Designing a minibinder against a phage head completion protein

The target is a phage head completion protein from Cytophagales, possibly a single domain of it.

Target sequence: MLAYKLKYKIEVWEKVKTKNSIGSTTESEVLVAAVSADVQTTMGKVATNDDRVLFTTESTFIIRNYPLVTYNHFIRFNGDDYRILGIQPLPDGTGQIIKGVRNE

Starting binder sequence: NSYSSRLLFMALKSFLEELEEGDVDDAAQMEAAKNILDRLEKNASPREREVVRLVRELMKITDKEERAEKIREAIEMLDEVLREQEEEENNQ

This is the structural model for those sequences.
Amino acid sequence: MLAYKLKYKIEVWEKVKTKNSIGSTTESEVLVAAVSADVQTTMGKVATNDDRVLFTTESTFIIRNYPLVTYNHFIRFNGDDYRILGIQPLPDGTGQIIKGVRNE
Amino acid sequence: NSYSSRLLFMALKSFLEELEEGDVDDAAQMEAAKNILDRLEKNASPREREVVRLVRELMKITDKEERAEKIREAIEMLDEVLREQEEEENNQ
């Protein structure tokens, strides 16, 4: 049983490129999951190679195990899109941790 | 890009488990499931198509006990599909 309270809803989206009959490429977004999540958000500091500090909004999303979350997806939460930086299982195997970021 | 059939069926199983627990009944989760089913149907074998049909049917059921019975049936058939796919991969 997952130990976290999953009180928020998040969406997992895919960007899809489609060629039409004349070879032109269109880009669309396809919703591939809408799941309950625990969400912890901080304004993070990210050190660069030259010791500069960047401010970003970093969120940790905790969800049940779901196979269609990859680095080619993005998360939409409260109208904001997050790029996925990390996906790792919980130590007890009951779910997974997704680290997402958006720039301020 | 396309997902493998196995990955899509694993995602469908996750949806069914959430639906059985009662955590699913919002439009976004149903839309996501529909998108997975649409992708599966494009190249489905007869057995895979039967699973897709069963899941589409049960998504329309509002009575929890009736839906739970159909969910269990769908999961059983889905597990057979996943097992067969694993066997085919092992024969490569």

None of these binders has been made or assayed, and every structure and binding effect is a computed prediction.

The first design is Met10Phe+Ser14Leu+Ala32Ile, and its predicted binding is much weaker. In the starting binder, Met10 and Ser14 of helix 1 rest against the target's loop residues Pro67 and Tyr66, while Ala32 of helix 2 meets the target's strand at Leu31, Val32 and Ala33. The new complex cannot be modelled reliably. All three replacements add bulk at contact points, so crowding is plausible, but none can be singled out.

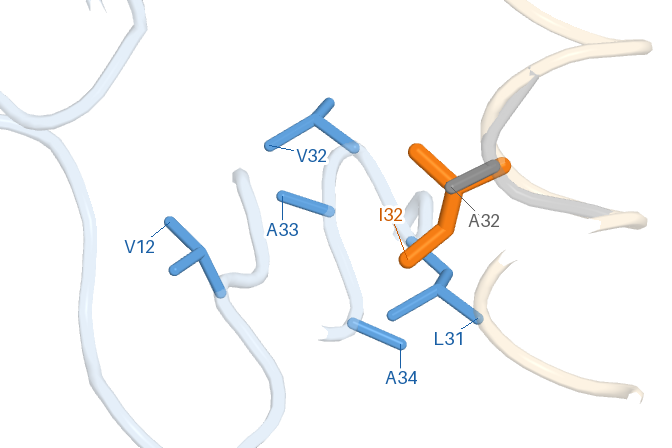
Ala32Ile, laid onto the earlier pose near target Leu31, Val32 and Ala33, with the old side chain gray, the new one orange and target residues blue. In every panel, a dashed line is a polar contact in that particular model; some don't hold up in repeat predictions, and the text doesn't count them.

With Ala32Val alone, predicted binding is stronger. Valine touches the same three target residues as alanine, and its two extra methyl groups probably fill this nonpolar patch more completely. Elsewhere, binder Ser14 gains a hydrogen bond to the backbone of target Asn65, and binder Glu17 forms a salt bridge with target Arg64. Binder Tyr3 trades hydrogen bonds with target Glu14 and His73 for one with the Leu68 backbone. This design becomes the parent sequence, on which further replacements are made.

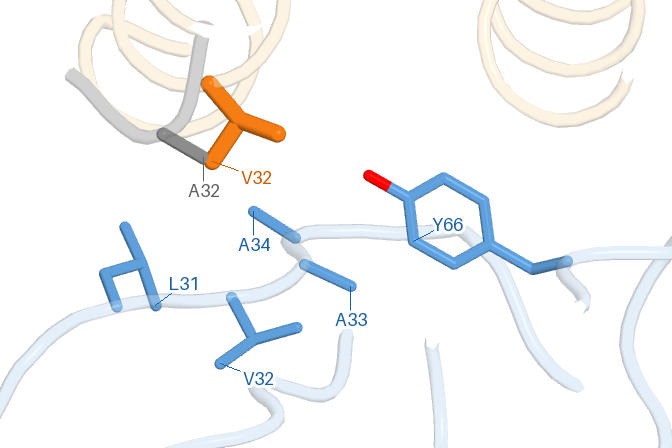
Ala32Val beside target Leu31, Val32, Ala33, Ala34 and Tyr66.

Ala44Leu leaves predicted binding essentially unchanged. Position 44 lies in a binder loop, where neither residue keeps contact with the target. Binder Tyr3 switches its hydrogen bond back to target His73 and the Glu17 salt bridge disappears, which suggests that these particular contacts are not decisive. The parent sequence is kept.

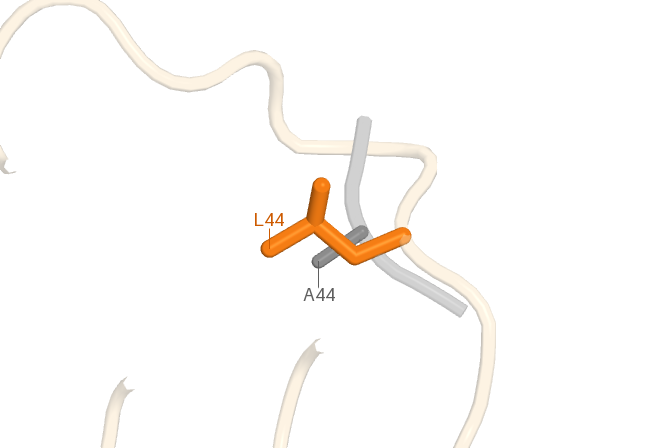
Ala44Leu, with the old binder laid onto the new pose and no target residue close enough to draw.

Predicted binding is far weaker for Glu17Ala+Ala28Ser+Ile36Val. In the parent sequence, Glu17 pairs with target Arg64, Ala28 grazes target Glu11, Leu31 and Ala34, and Ile36 leans on target Leu68. The design removes a charge from helix 1, and both adds a hydroxyl and shortens a nonpolar side chain in helix 2. These changes may add up, but no dependable pose emerges to show how.

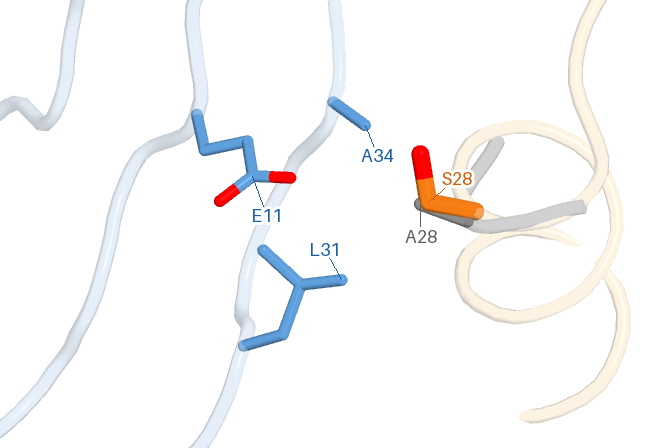
Ala28Ser with target Glu11, Leu31 and Ala34.

Tyr3Arg+Gln29Met+Ile36Leu also gives weaker predicted binding, though less severely. Binder Tyr3 lies against target Leu68 and hydrogen bonds to its backbone, whereas arginine finds no lasting partner. In helix 2, Met29 only brushes the target Ala34 that glutamine rested on, and Leu36 has a looser hold on target Leu68 than isoleucine had. Poorer packing at all three sites may explain the result.

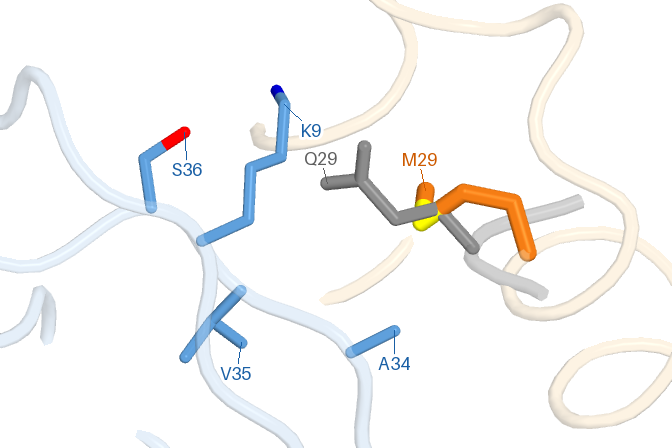
Gln29Met near target Lys9, Ala34, Val35 and Ser36.

For Leu7Gln+Asp23Gly+Asn91His, predicted binding is stronger. In helix 1, Gln7 keeps leucine's contact with target Pro67. The binder loop loses a backbone hydrogen bond from position 23 to target Lys9, and position 91 in helix 4 stays away from the target. These contacts do not explain the gain. Glycine might let the loop settle differently, but no replacement is tested alone. All three are carried into the new parent sequence.

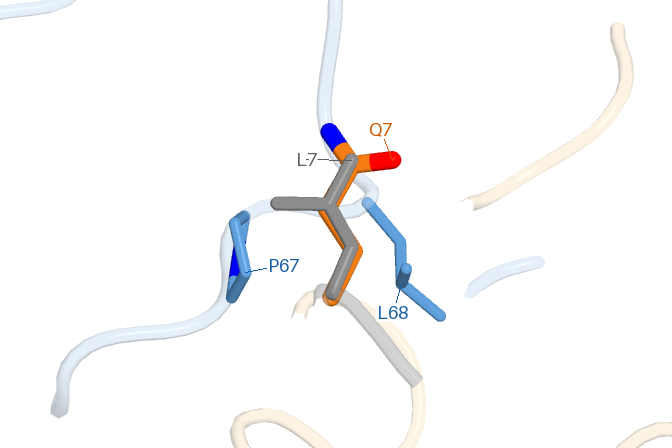
Leu7Gln beside target Pro67 and Leu68.

The design Tyr3Pro+Leu8Val+Ala28Leu has weaker predicted binding. Binder Pro3 still touches target Leu68 but cannot supply tyrosine's hydrogen bond, and the shorter Val8 hardly reaches that same leucine. Binder Leu28 makes fuller contact with target Glu11, Leu31 and Ala34, yet neighboring Gln29 loses its hydrogen bond to target Lys9 and its contact with Ala34. Added packing at one site apparently fails to offset the losses at others.

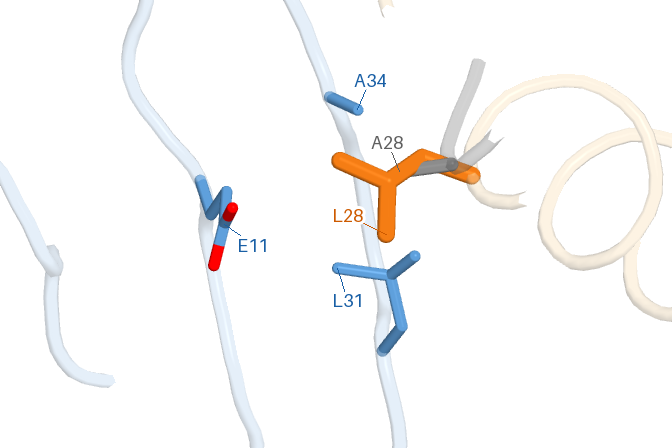
Ala28Leu with target Glu11, Leu31 and Ala34.

Ser14Val makes no appreciable difference to predicted binding. Serine lies against target Arg64 and hydrogen bonds to the Asn65 backbone. Valine gives up that bond but touches both Arg64 and Tyr66, so nonpolar contact may compensate for the lost polar one. The parent sequence retains serine.

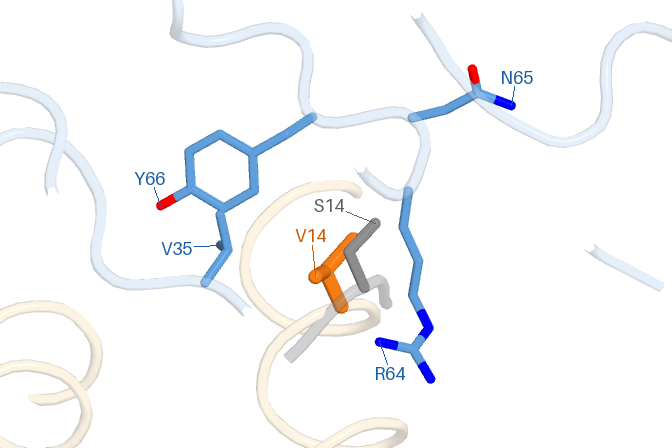
Ser14Val among target Val35, Arg64, Asn65 and Tyr66.

Predicted binding is likewise about the same with Glu31Gln. This helix 2 position has no persistent target contact before or after the replacement, so its negative charge seems to contribute little.

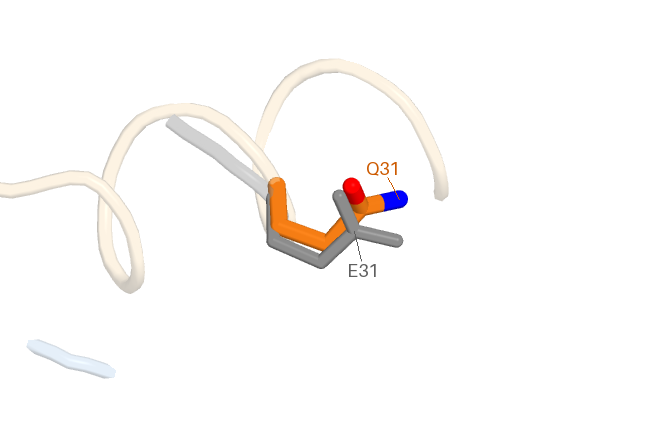
Glu31Gln, with no target residue near enough to show.

Asp38Lys, also in helix 2, leaves predicted binding level with the parent sequence. Neither side chain engages the target, which probably explains why even a charge reversal is tolerated.

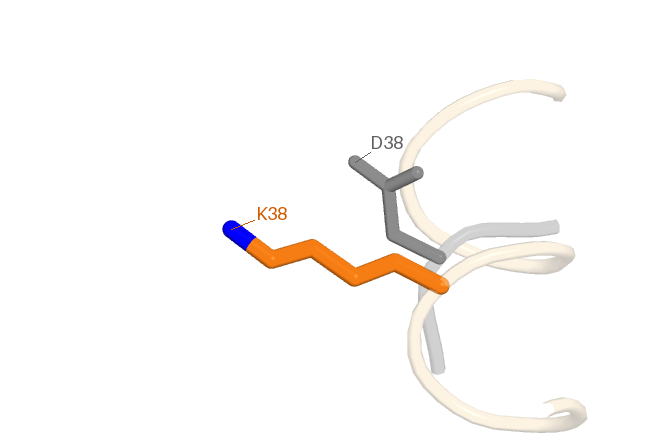
Asp38Lys, with no target residue within drawing range.

With Ala11Pro+Ser14Leu+Gln29Lys, predicted binding is much weaker. Binder Ala11 sits against target Tyr66 and Leu68. Proline keeps these contacts and adds Pro67, but it lacks the backbone amide hydrogen that a helix needs and may distort helix 1. Binder Leu14 loses serine's hydrogen bond and only skims target Asn65 and Tyr66. Binder Lys29 still touches target Ala34, but replaces a hydrogen bond to target Lys9 with a like charge. Any of these could contribute.

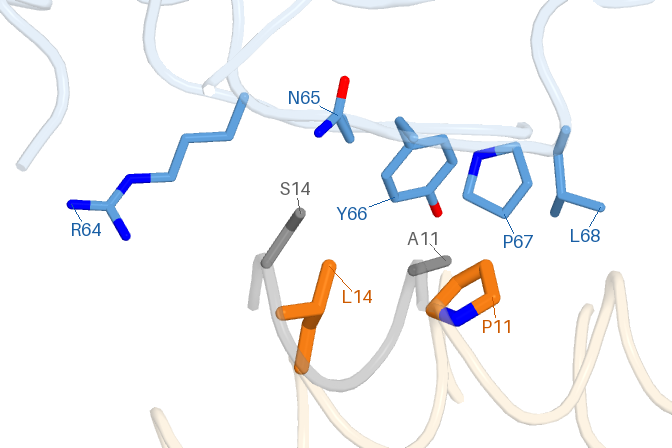
Ala11Pro and Ser14Leu along the target loop from Arg64 to Leu68.

Met10Ile+Glu18Leu+Ala28Ser gives far weaker predicted binding. In the parent sequence, Glu18 of helix 1 forms salt bridges with target Lys9 and Arg64, hydrogen bonds to the side chain and backbone of Ser36, and lies against Val35. Leucine has no charge or polar group to offer and keeps none of these contacts. Binder Ile10 retains target Pro67 but loses Asn65, while binder Ser28 gains a hydrogen bond to target Glu11. Loss of the glutamate network is the likeliest cause, although it is not isolated.

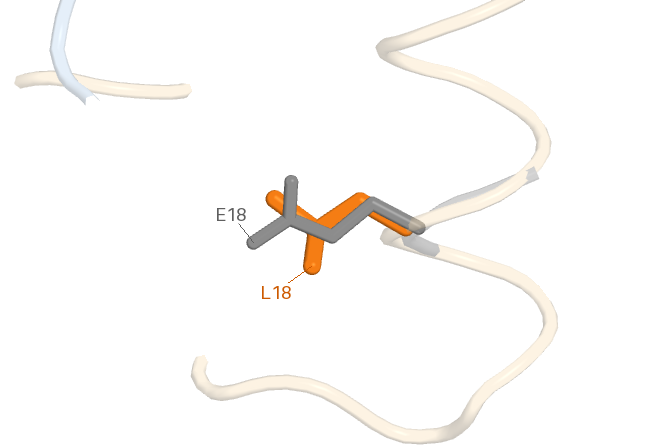
Glu18Leu, with the old binder laid onto the new pose and no target residue close enough to draw.

Ser14Asn+Glu18Asp+Val24Pro leaves predicted binding about where it was. Although shorter than glutamate, binder Asp18 preserves the salt bridges to target Lys9 and Arg64 and a hydrogen bond to Ser36. Binder Asn14 bonds to the target backbone at Arg64 as well as Asn65, and touches Tyr66. Loop position 24 remains clear of the target. The result suggests that charge matters more than length at position 18. The parent sequence is unchanged.

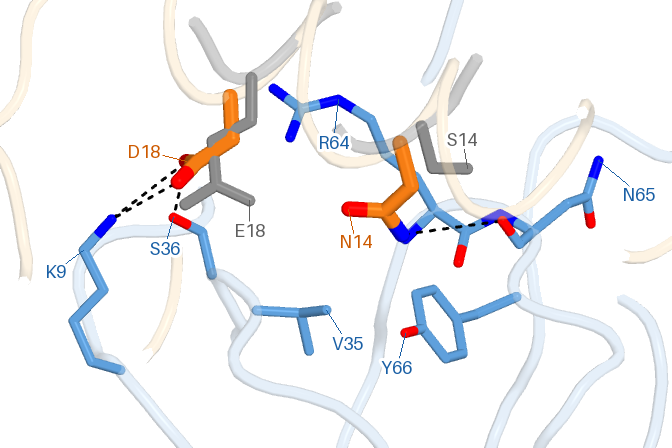
Glu18Asp and Ser14Asn with target Lys9, Val35, Ser36, Arg64, Asn65 and Tyr66.

Arg6His has little effect on predicted binding. Position 6 belongs to helix 1, but neither residue makes a sustained contact with the target, so there is apparently little to gain or lose.

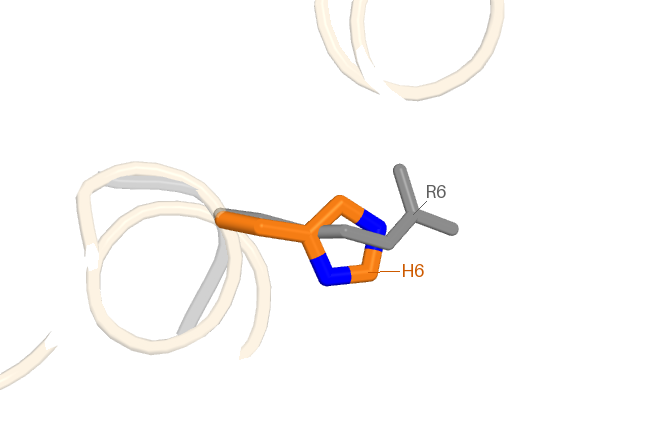
Arg6His, with no target residue close enough to appear.

Predicted binding holds steady with Glu21Asp. Both acids form a salt bridge from helix 1 to target Arg64, whose long, flexible side chain can presumably accommodate either length.

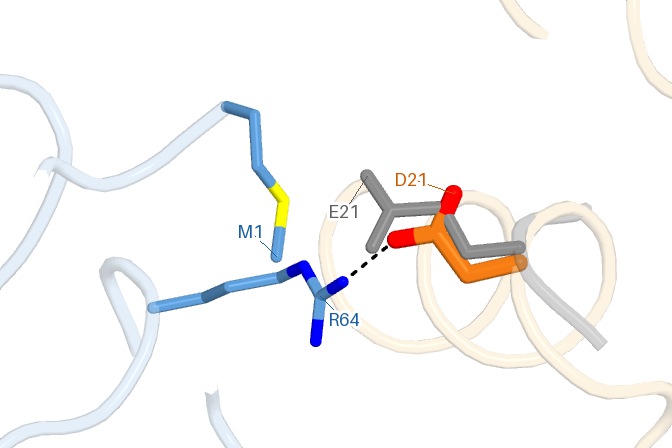
Glu21Asp with target Met1 and Arg64.

For Tyr3Asn+Glu17Gln+Glu18Arg, predicted binding is much weaker. The design removes the aromatic ring that meets target Leu68, neutralizes a glutamate beside target Arg64, and puts a positive charge where Glu18 paired with target Lys9 and Arg64. Repulsion at position 18 is a reasonable inference, but the binder cannot be placed with confidence and the other replacements may share the cost.

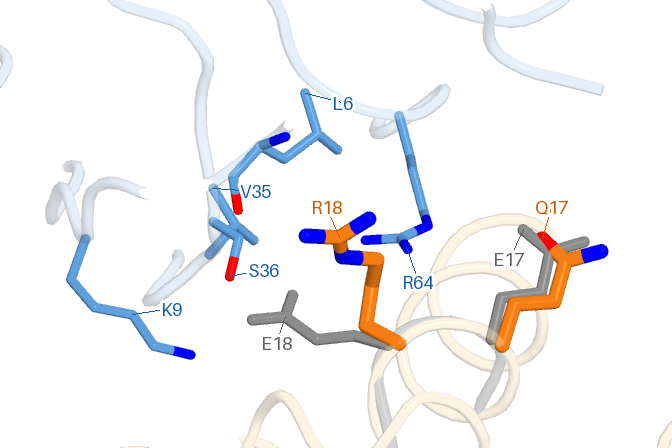
Glu18Arg and Glu17Gln, laid onto the earlier pose near target Lys9, Val35, Ser36 and Arg64.

Tyr3Glu+Ala28Met+Gln29Ile has far weaker predicted binding as well. Binder Glu3 and Ile29 still touch target Leu68 and Ala34, respectively, but lose the hydrogen bonds to the Leu68 backbone and to Lys9. Binder Met28 reaches target Trp13 and Leu31, where alanine made only slight contact. The extra nonpolar surface seems not to make up for the lost polar pairings.

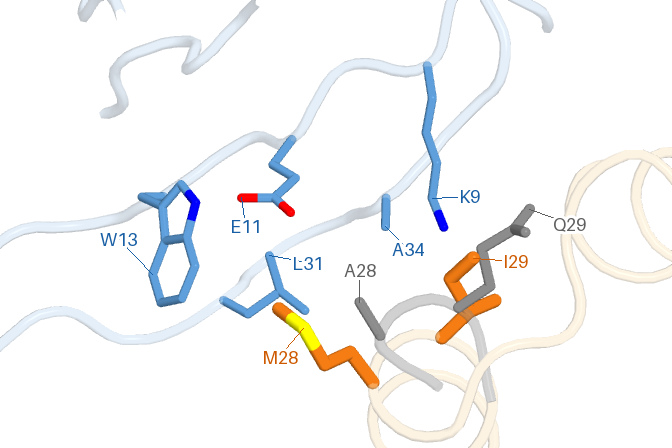
Gln29Ile and Ala28Met with target Lys9, Glu11, Trp13, Leu31 and Ala34.

The best design overall is the parent sequence carrying Leu7Gln+Asp23Gly+Ala32Val+Asn91His. Its predicted binding is much stronger than that of the starting binder, and its interface is modelled with confidence.

Final binder sequence: NSYSSRQLFMALKSFLEELEEGGVDDAAQMEVAKNILDRLEKNASPREREVVRLVRELMKITDKEERAEKIREAIEMLDEVLREQEEEENHQ

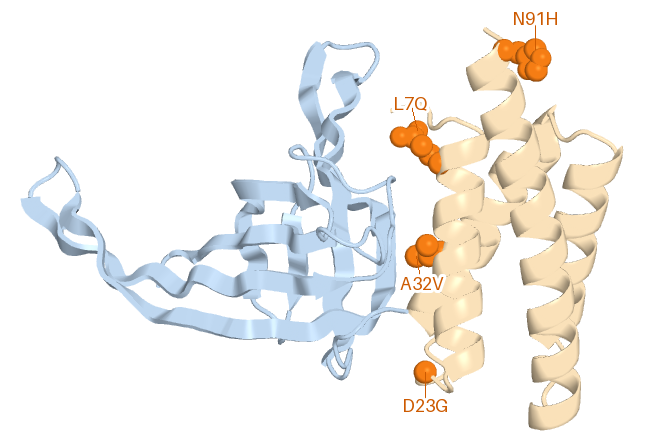
The final complex, with the target pale blue, the binder pale orange and side chains that differ from the start as orange spheres.

Against this target, the predictions favor a binder that combines close nonpolar packing with a cluster of acids. The target strand from Leu31 to Ala33 suits valine at binder position 32, the only replacement that improves predicted binding on its own. The target loop from Asn65 to Leu68 is covered by binder Tyr3, Gln7, Leu8, Met10, Ala11 and Ile36, largely through nonpolar contact. Position 14 accepts a compact side chain such as serine, valine or asparagine. Target Lys9, Ser36 and Arg64 favor glutamate or aspartate at binder position 18, supported by an acid at 21 and a hydrogen-bonding glutamine at 29. Replacements at binder positions 6, 31, 38 and 44 offer little.

The predictions argue against a nonpolar or positive residue at binder position 18, proline at 11, leucine at 14, and replacing Tyr3, Ala28 or Gln29. Each of these cautions comes from designs with several replacements, so the cost of any single one remains uncertain.